Engineer: A tryptophan stands out among the helices lining this site. What protein is it part of?

Analyst: An aminoglycoside phosphotransferase domain-containing protein from Actinosynnema sp. ALI-1.44, possibly just one domain. Every structure and change in binding here is a prediction, not a measurement.

Engineer: Here is the target: MVHNDFSPHNLLVDTSGTLTGILDFGDVVRTAVVFDLAIALSNLLRADAEDLWAAPLAWLRGYVRVRPVPDEELALLPLLCTARLVQRALIASWRAQRDPARAAYVLSHASRDWATAHAARTGLDTTADRILEVRR

And the starting three-helix minibinder: VRDWIRRFRRLIPILIRLAEKFYEDGRFRDINDFFREFRKGISDSGFDHDDFQDVLHIFFFFFRA

Modelled complex:
Amino acid sequence: MVHNDFSPHNLLVDTSGTLTGILDFGDVVRTAVVFDLAIALSNLLRADAEDLWAAPLAWLRGYVRVRPVPDEELALLPLLCTARLVQRALIASWRAQRDPARAAYVLSHASRDWATAHAARTGLDTTADRILEVRR
Amino acid sequence: VRDWIRRFRRLIPILIRLAEKFYEDGRFRDINDFFREFRKGISDSGFDHDDFQDVLHIFFFFFRA
């Protein structure tokens, strides 16, 4: 069983009653789809790849042929992928401190996520342009 | 352009920059300290509590039990 951090849960409980002022129901539905895309793309990113985005963009090109995505949401994906990797690495690093028996395993994965996140952050603007080209 | 996309484009980089600084400084020991600094960074940048909550929901939406 993988434990999640209690702090994120407590923060969500504190803020759940104030969610309504910023998102409407349509935005929630579209937001969920683009977050699922960001998760899928982030899992295809590899810092040791010659072209960090080649595999993710190939996958995304196939996706958008079947299910169109608004340009403004597509363009957000590089930021969301970077944020996903950062989030995963932070949580893993924090878990390693609390569970020394698993620390080497957890830290090896966190180190990979950090390296990939740094690589993805470096080219954010260029990547957004490449993403919009996949729908052609 | 939808308003939430515009807000996220401005706010997510703040979160990413702070996280990278925490990692480089070795300050990843206390996630509460990270969120305290993040809340301050949002406020210092002129964004309000609702903006902070939106970025928190993005960050924790990717985080699942």

What does F35Q do in binder helix 2?

Analyst: It is predicted to be neutral, so the parent, our best design so far, stays. The phenylalanine rests against target L11, while glutamine only grazes L11 and L12. New contacts from binder F63 to target A83 and R84 may compensate.

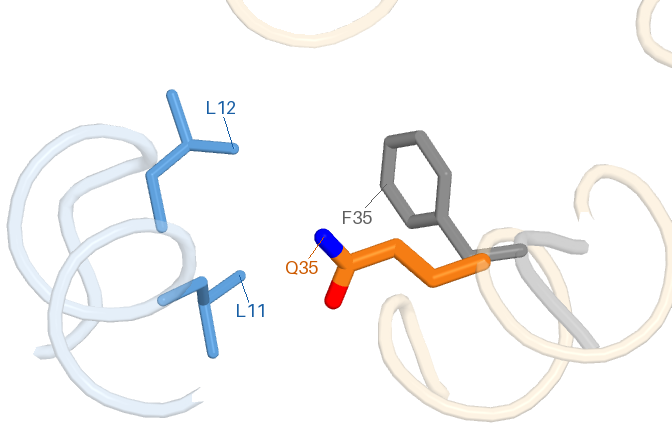
F35Q near target L11 and L12, with the old side chain gray, the new one orange and target residues blue. The close-ups each come from a single predicted structure, whose polar contacts are dashed; the text follows the consensus of the predictions, so the two can differ.

Engineer: And E20S, in helix 1?

Analyst: A predicted gain, making it the new parent. Serine gives up the salt bridge to target R121 but still hydrogen-bonds to H118. The binder resettles, with its L15 reaching target V86 and its Y23 reaching A115 and H118. Perhaps the shorter side chain lets the helix fit more closely.

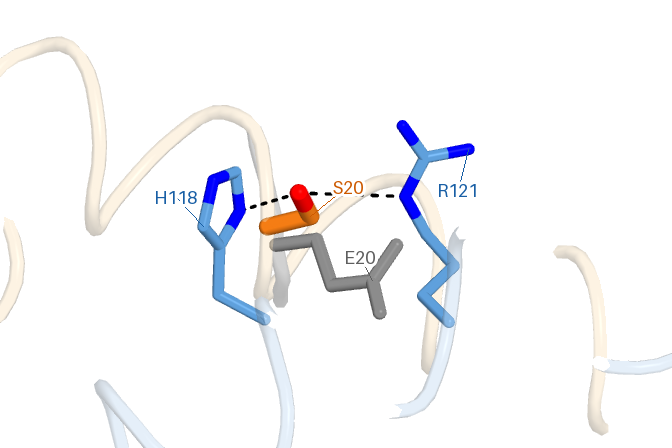
E20S with target H118 and R121, the old binder overlaid on the new pose.

Engineer: What about V1Y at the N-terminus, with F59W in helix 3?

Analyst: The pair scores below the parent. Tyrosine trades target L23 for D27, R30, T31 and a hydrogen bond to E73. Tryptophan keeps target Q87, adds V86 and L90, and hydrogen-bonds to the A83 backbone. These richer contacts don't explain the loss.

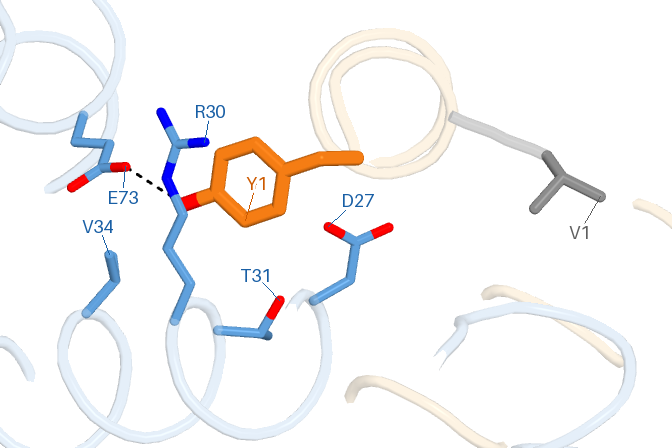
V1Y with target D27, R30, T31 and E73, the old binder overlaid on the new pose.

Engineer: Y23W enlarges a ring in helix 1. Does that matter?

Analyst: It scores level with the parent and isn't kept. Both rings lie against target W114, A115 and H118. Tryptophan adds S111, while binder I31 loses target F6. The patch seems to accept either aromatic.

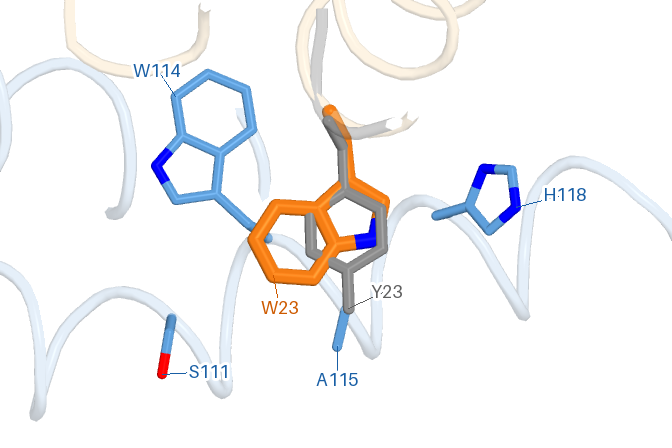
Y23W beside target S111, W114, A115 and H118.

Engineer: How about R9K in helix 1 and F34V in helix 2?

Analyst: Together they are expected to hurt. Lysine stays against target L76 but lacks arginine's hydrogen bond to the E72 backbone. Valine hardly reaches target L90, which phenylalanine covers, and the binder moves. Either mutation could be responsible.

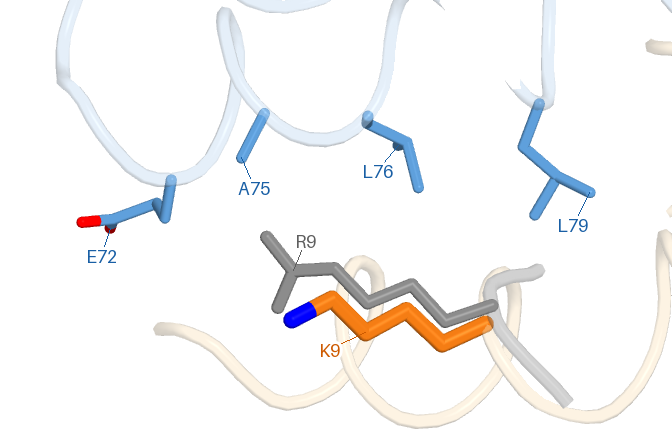
R9K near target E72, A75, L76 and L79.

Engineer: Suppose we combine E24D in helix 1 with F61D in helix 3?

Analyst: That is a large predicted loss. The shorter acid at 24 nearly lets go of target H118. Position 61 leaves target T15 and L19 and only brushes Q87, as the binder repositions. Replacing a packed ring with a charge is plausibly costly, though this candidate can't separate the two.

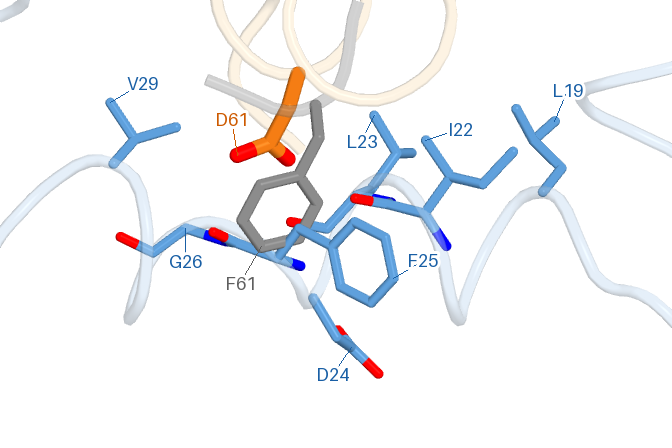
F61D with nearby target residues, including L19, I22 and F25.

Engineer: What does L15F do in helix 1?

Analyst: It is predicted to be beneficial and becomes the parent. Leucine touches target V86, whereas phenylalanine lies against A83 and Q87. The binder adjusts, bringing its W4 and I5 to target E73 and its I12 to L80. The broad ring may better cover the space beside that small alanine.

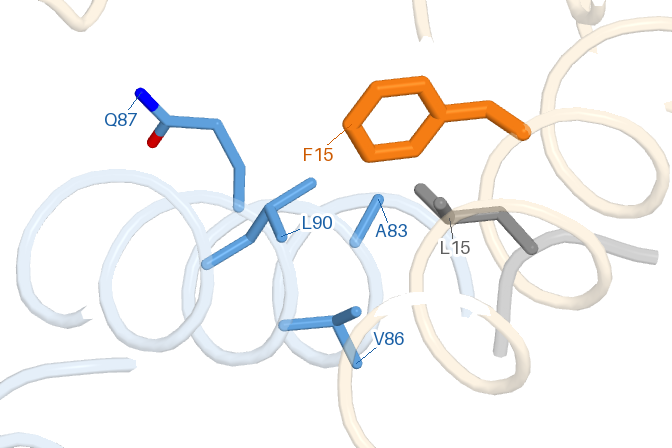
L15F among target A83, V86, Q87 and L90.

Engineer: And L56E, in helix 3?

Analyst: It is inferior by the score. Neither side chain holds a lasting target contact, yet the binder shifts, its F60 losing target I91 and its F63 losing I39. The leucine may support the binder's own fold in a way glutamate cannot.

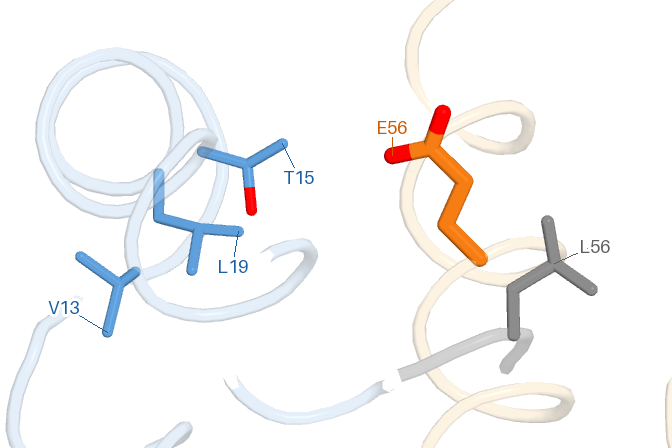
L56E with target V13, T15 and L19.

Engineer: What if R9K comes with V1M at the N-terminus?

Analyst: This candidate scores above the parent, and both mutations carry forward. Methionine skims target E72, where valine has no stable partner. Lysine, like arginine in this parent, only lightly touches L76 and L79. Such faint contacts don't explain the gain, and neither mutation can take sole credit.

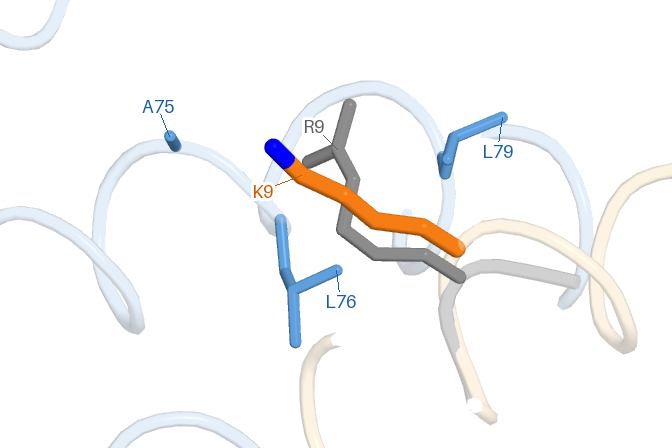
R9K beside target A75, L76 and L79.

Engineer: How do K40E in helix 2 and Q53E in helix 3 fare?

Analyst: They are predicted to be neutral and aren't adopted. Position 40 stays clear of the target, and 53 swaps a glancing contact with target L12 for one with I22. Such peripheral positions appear to tolerate negative charge.

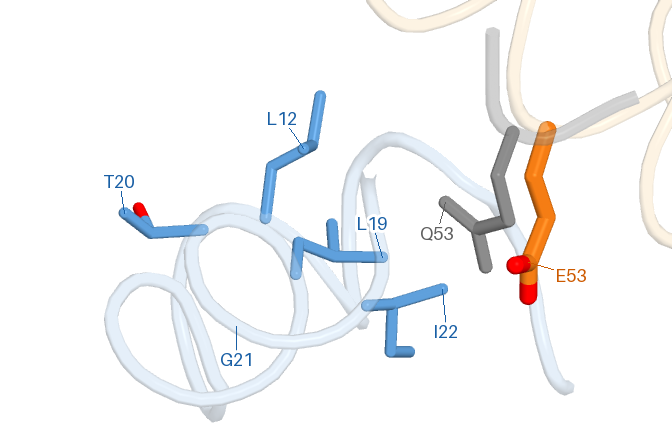
Q53E near target L12, L19 and I22.

Engineer: Take F28M, in the loop after helix 1, with F62L in helix 3.

Analyst: The pair scores far below the parent. Methionine keeps target L90 and S93 and finds W114, but drops W94 and Q97. Leucine keeps target F35 but loses D36 and I39, and the binder is displaced. Flat rings probably span these patches better, though their separate shares are unknown.

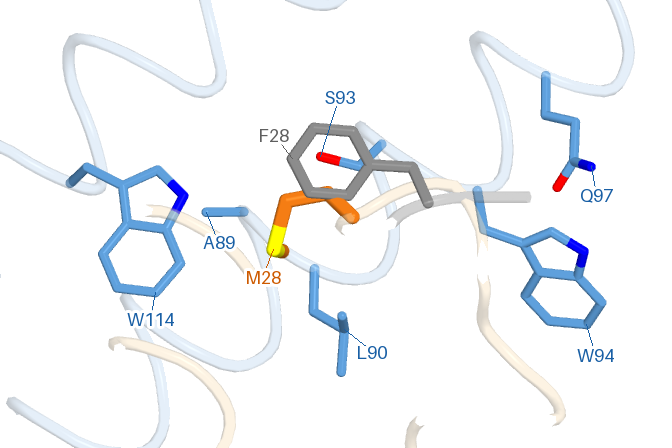
F28M among target L90, S93, W94, Q97 and W114.

Engineer: F61H keeps a ring in helix 3. What happens?

Analyst: It is predicted to be deleterious. Phenylalanine sits against target P8, while histidine finds no steady partner, and neighboring binder F62 loses target D36 and I39. Alongside the aspartate candidate, this suggests position 61 prefers a nonpolar side chain.

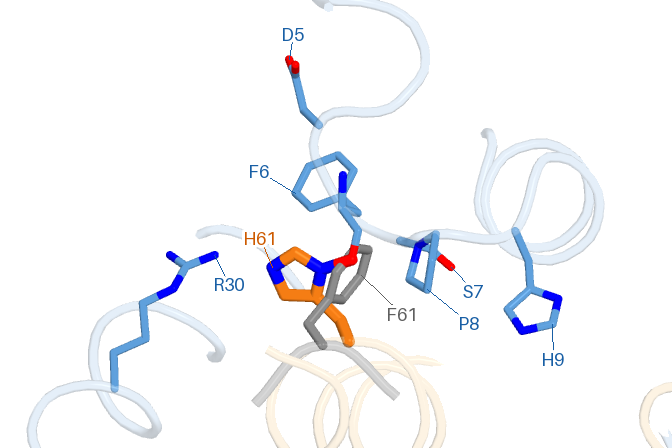
F61H near target F6, P8 and H9.

Engineer: What about R39Y in helix 2?

Analyst: A predicted loss. Arginine has no regular target contact, whereas tyrosine meets T15 and S16 and hydrogen-bonds to the T15 backbone. However, binder F28 loses target L90, F62 loses D36 and F63 loses A38. The new edge contact may come at the expense of central packing.

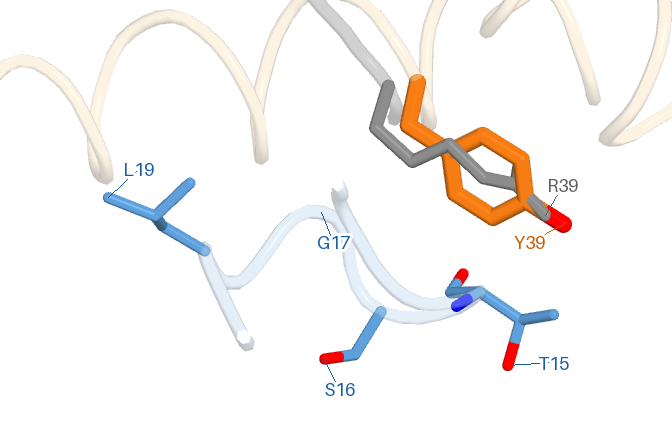
R39Y beside target T15, S16, G17 and L19.

Engineer: And two leucines, I31L in helix 2 and H57L in helix 3?

Analyst: They are expected to hurt badly. Leucine 31 retains target F6 and W94 and adds L90 and I91. Leucine 57 leaves histidine's partner, target F25, for L19, and the binder reorients. The added hydrophobic contact evidently isn't enough, but the blame can't be assigned.

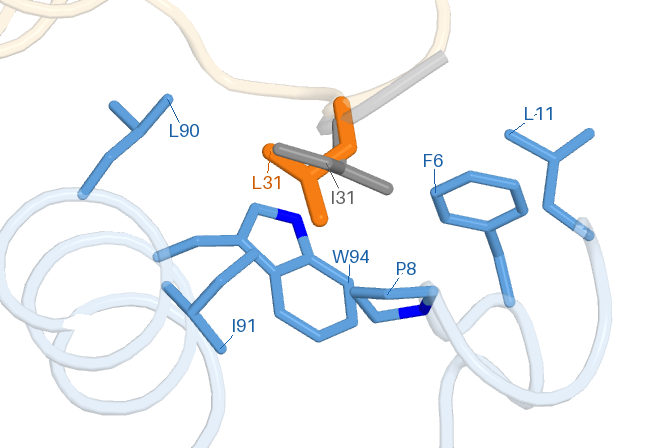
I31L among target F6, L90, I91 and W94.

Engineer: What does D50E do alongside L56E, both in helix 3?

Analyst: That candidate is far inferior by the score. Neither position engages the target before or after, yet the binder moves, its F35 losing target L11, F59 losing A83 and F60 losing Q87. This fits an indirect role for binder L56, although D50E may contribute.

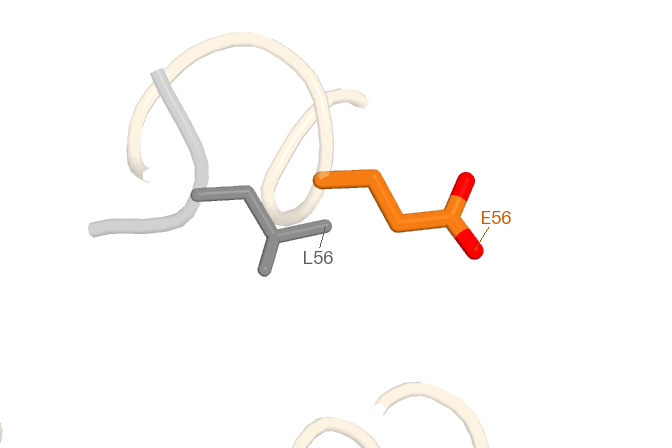
L56E, the old binder overlaid on the new pose, with no target residue close enough to draw.

Engineer: And N32D in helix 2 with H57L?

Analyst: The combination is predicted to be strongly deleterious. Position 32 has no firm target contact either way. Leucine 57 loses target F25 without a replacement, and as the binder slips, its F62 leaves target D36 and I39. Both H57L candidates fare poorly, implicating that mutation without isolating it.

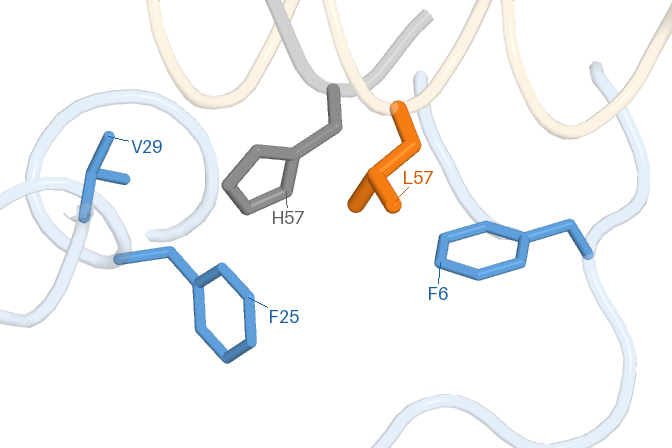
H57L near target F6, F25 and V29.

Engineer: Which design is best overall?

Analyst: The one carrying V1M, R9K, L15F and E20S. It scores far above the start, with a confidently predicted interface. Its sequence is: MRDWIRRFKRLIPIFIRLASKFYEDGRFRDINDFFREFRKGISDSGFDHDDFQDVLHIFFFFFRA

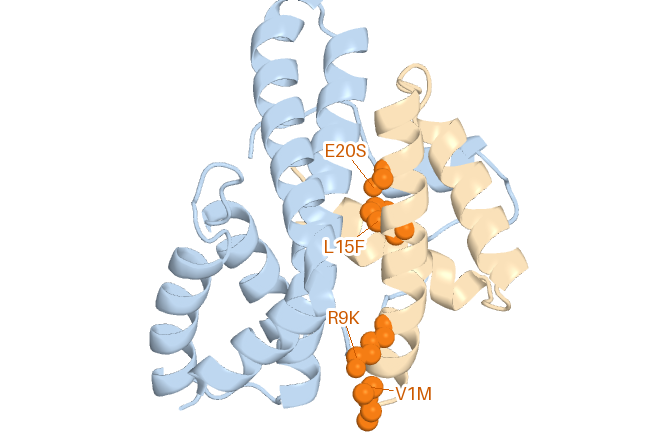
The final complex, target pale blue and binder pale orange, with side chains that differ from the start as orange spheres.

Engineer: So what does this target want from a binder?

Analyst: The predictions favor a broad, aromatic-rich face. In helix 1, binder W4 and F8 cover target F35, I12 and I16 follow the helix bearing target L79 and A83, and F15 meets A83 and Q87. Position 20 does better with a small serine, which ends up against target W114 and hydrogen-bonded to R121. Position 23 takes tyrosine or tryptophan.

Binder F28, I31 and F34 gather around target L90 and W94. In helix 3, H57 and I58 meet target F25, while the phenylalanines from 59 to 63 stretch across target P8, F35, I39 and Q87.

The predictions argue against polar residues at binder 61 and glutamate at 56. More tentatively, since those mutations come in pairs, they discourage smaller side chains at 28, 34 and 62 and leucine at 57. Extra edge contacts, like those of tyrosine 39, are not favored when central packing loosens with them.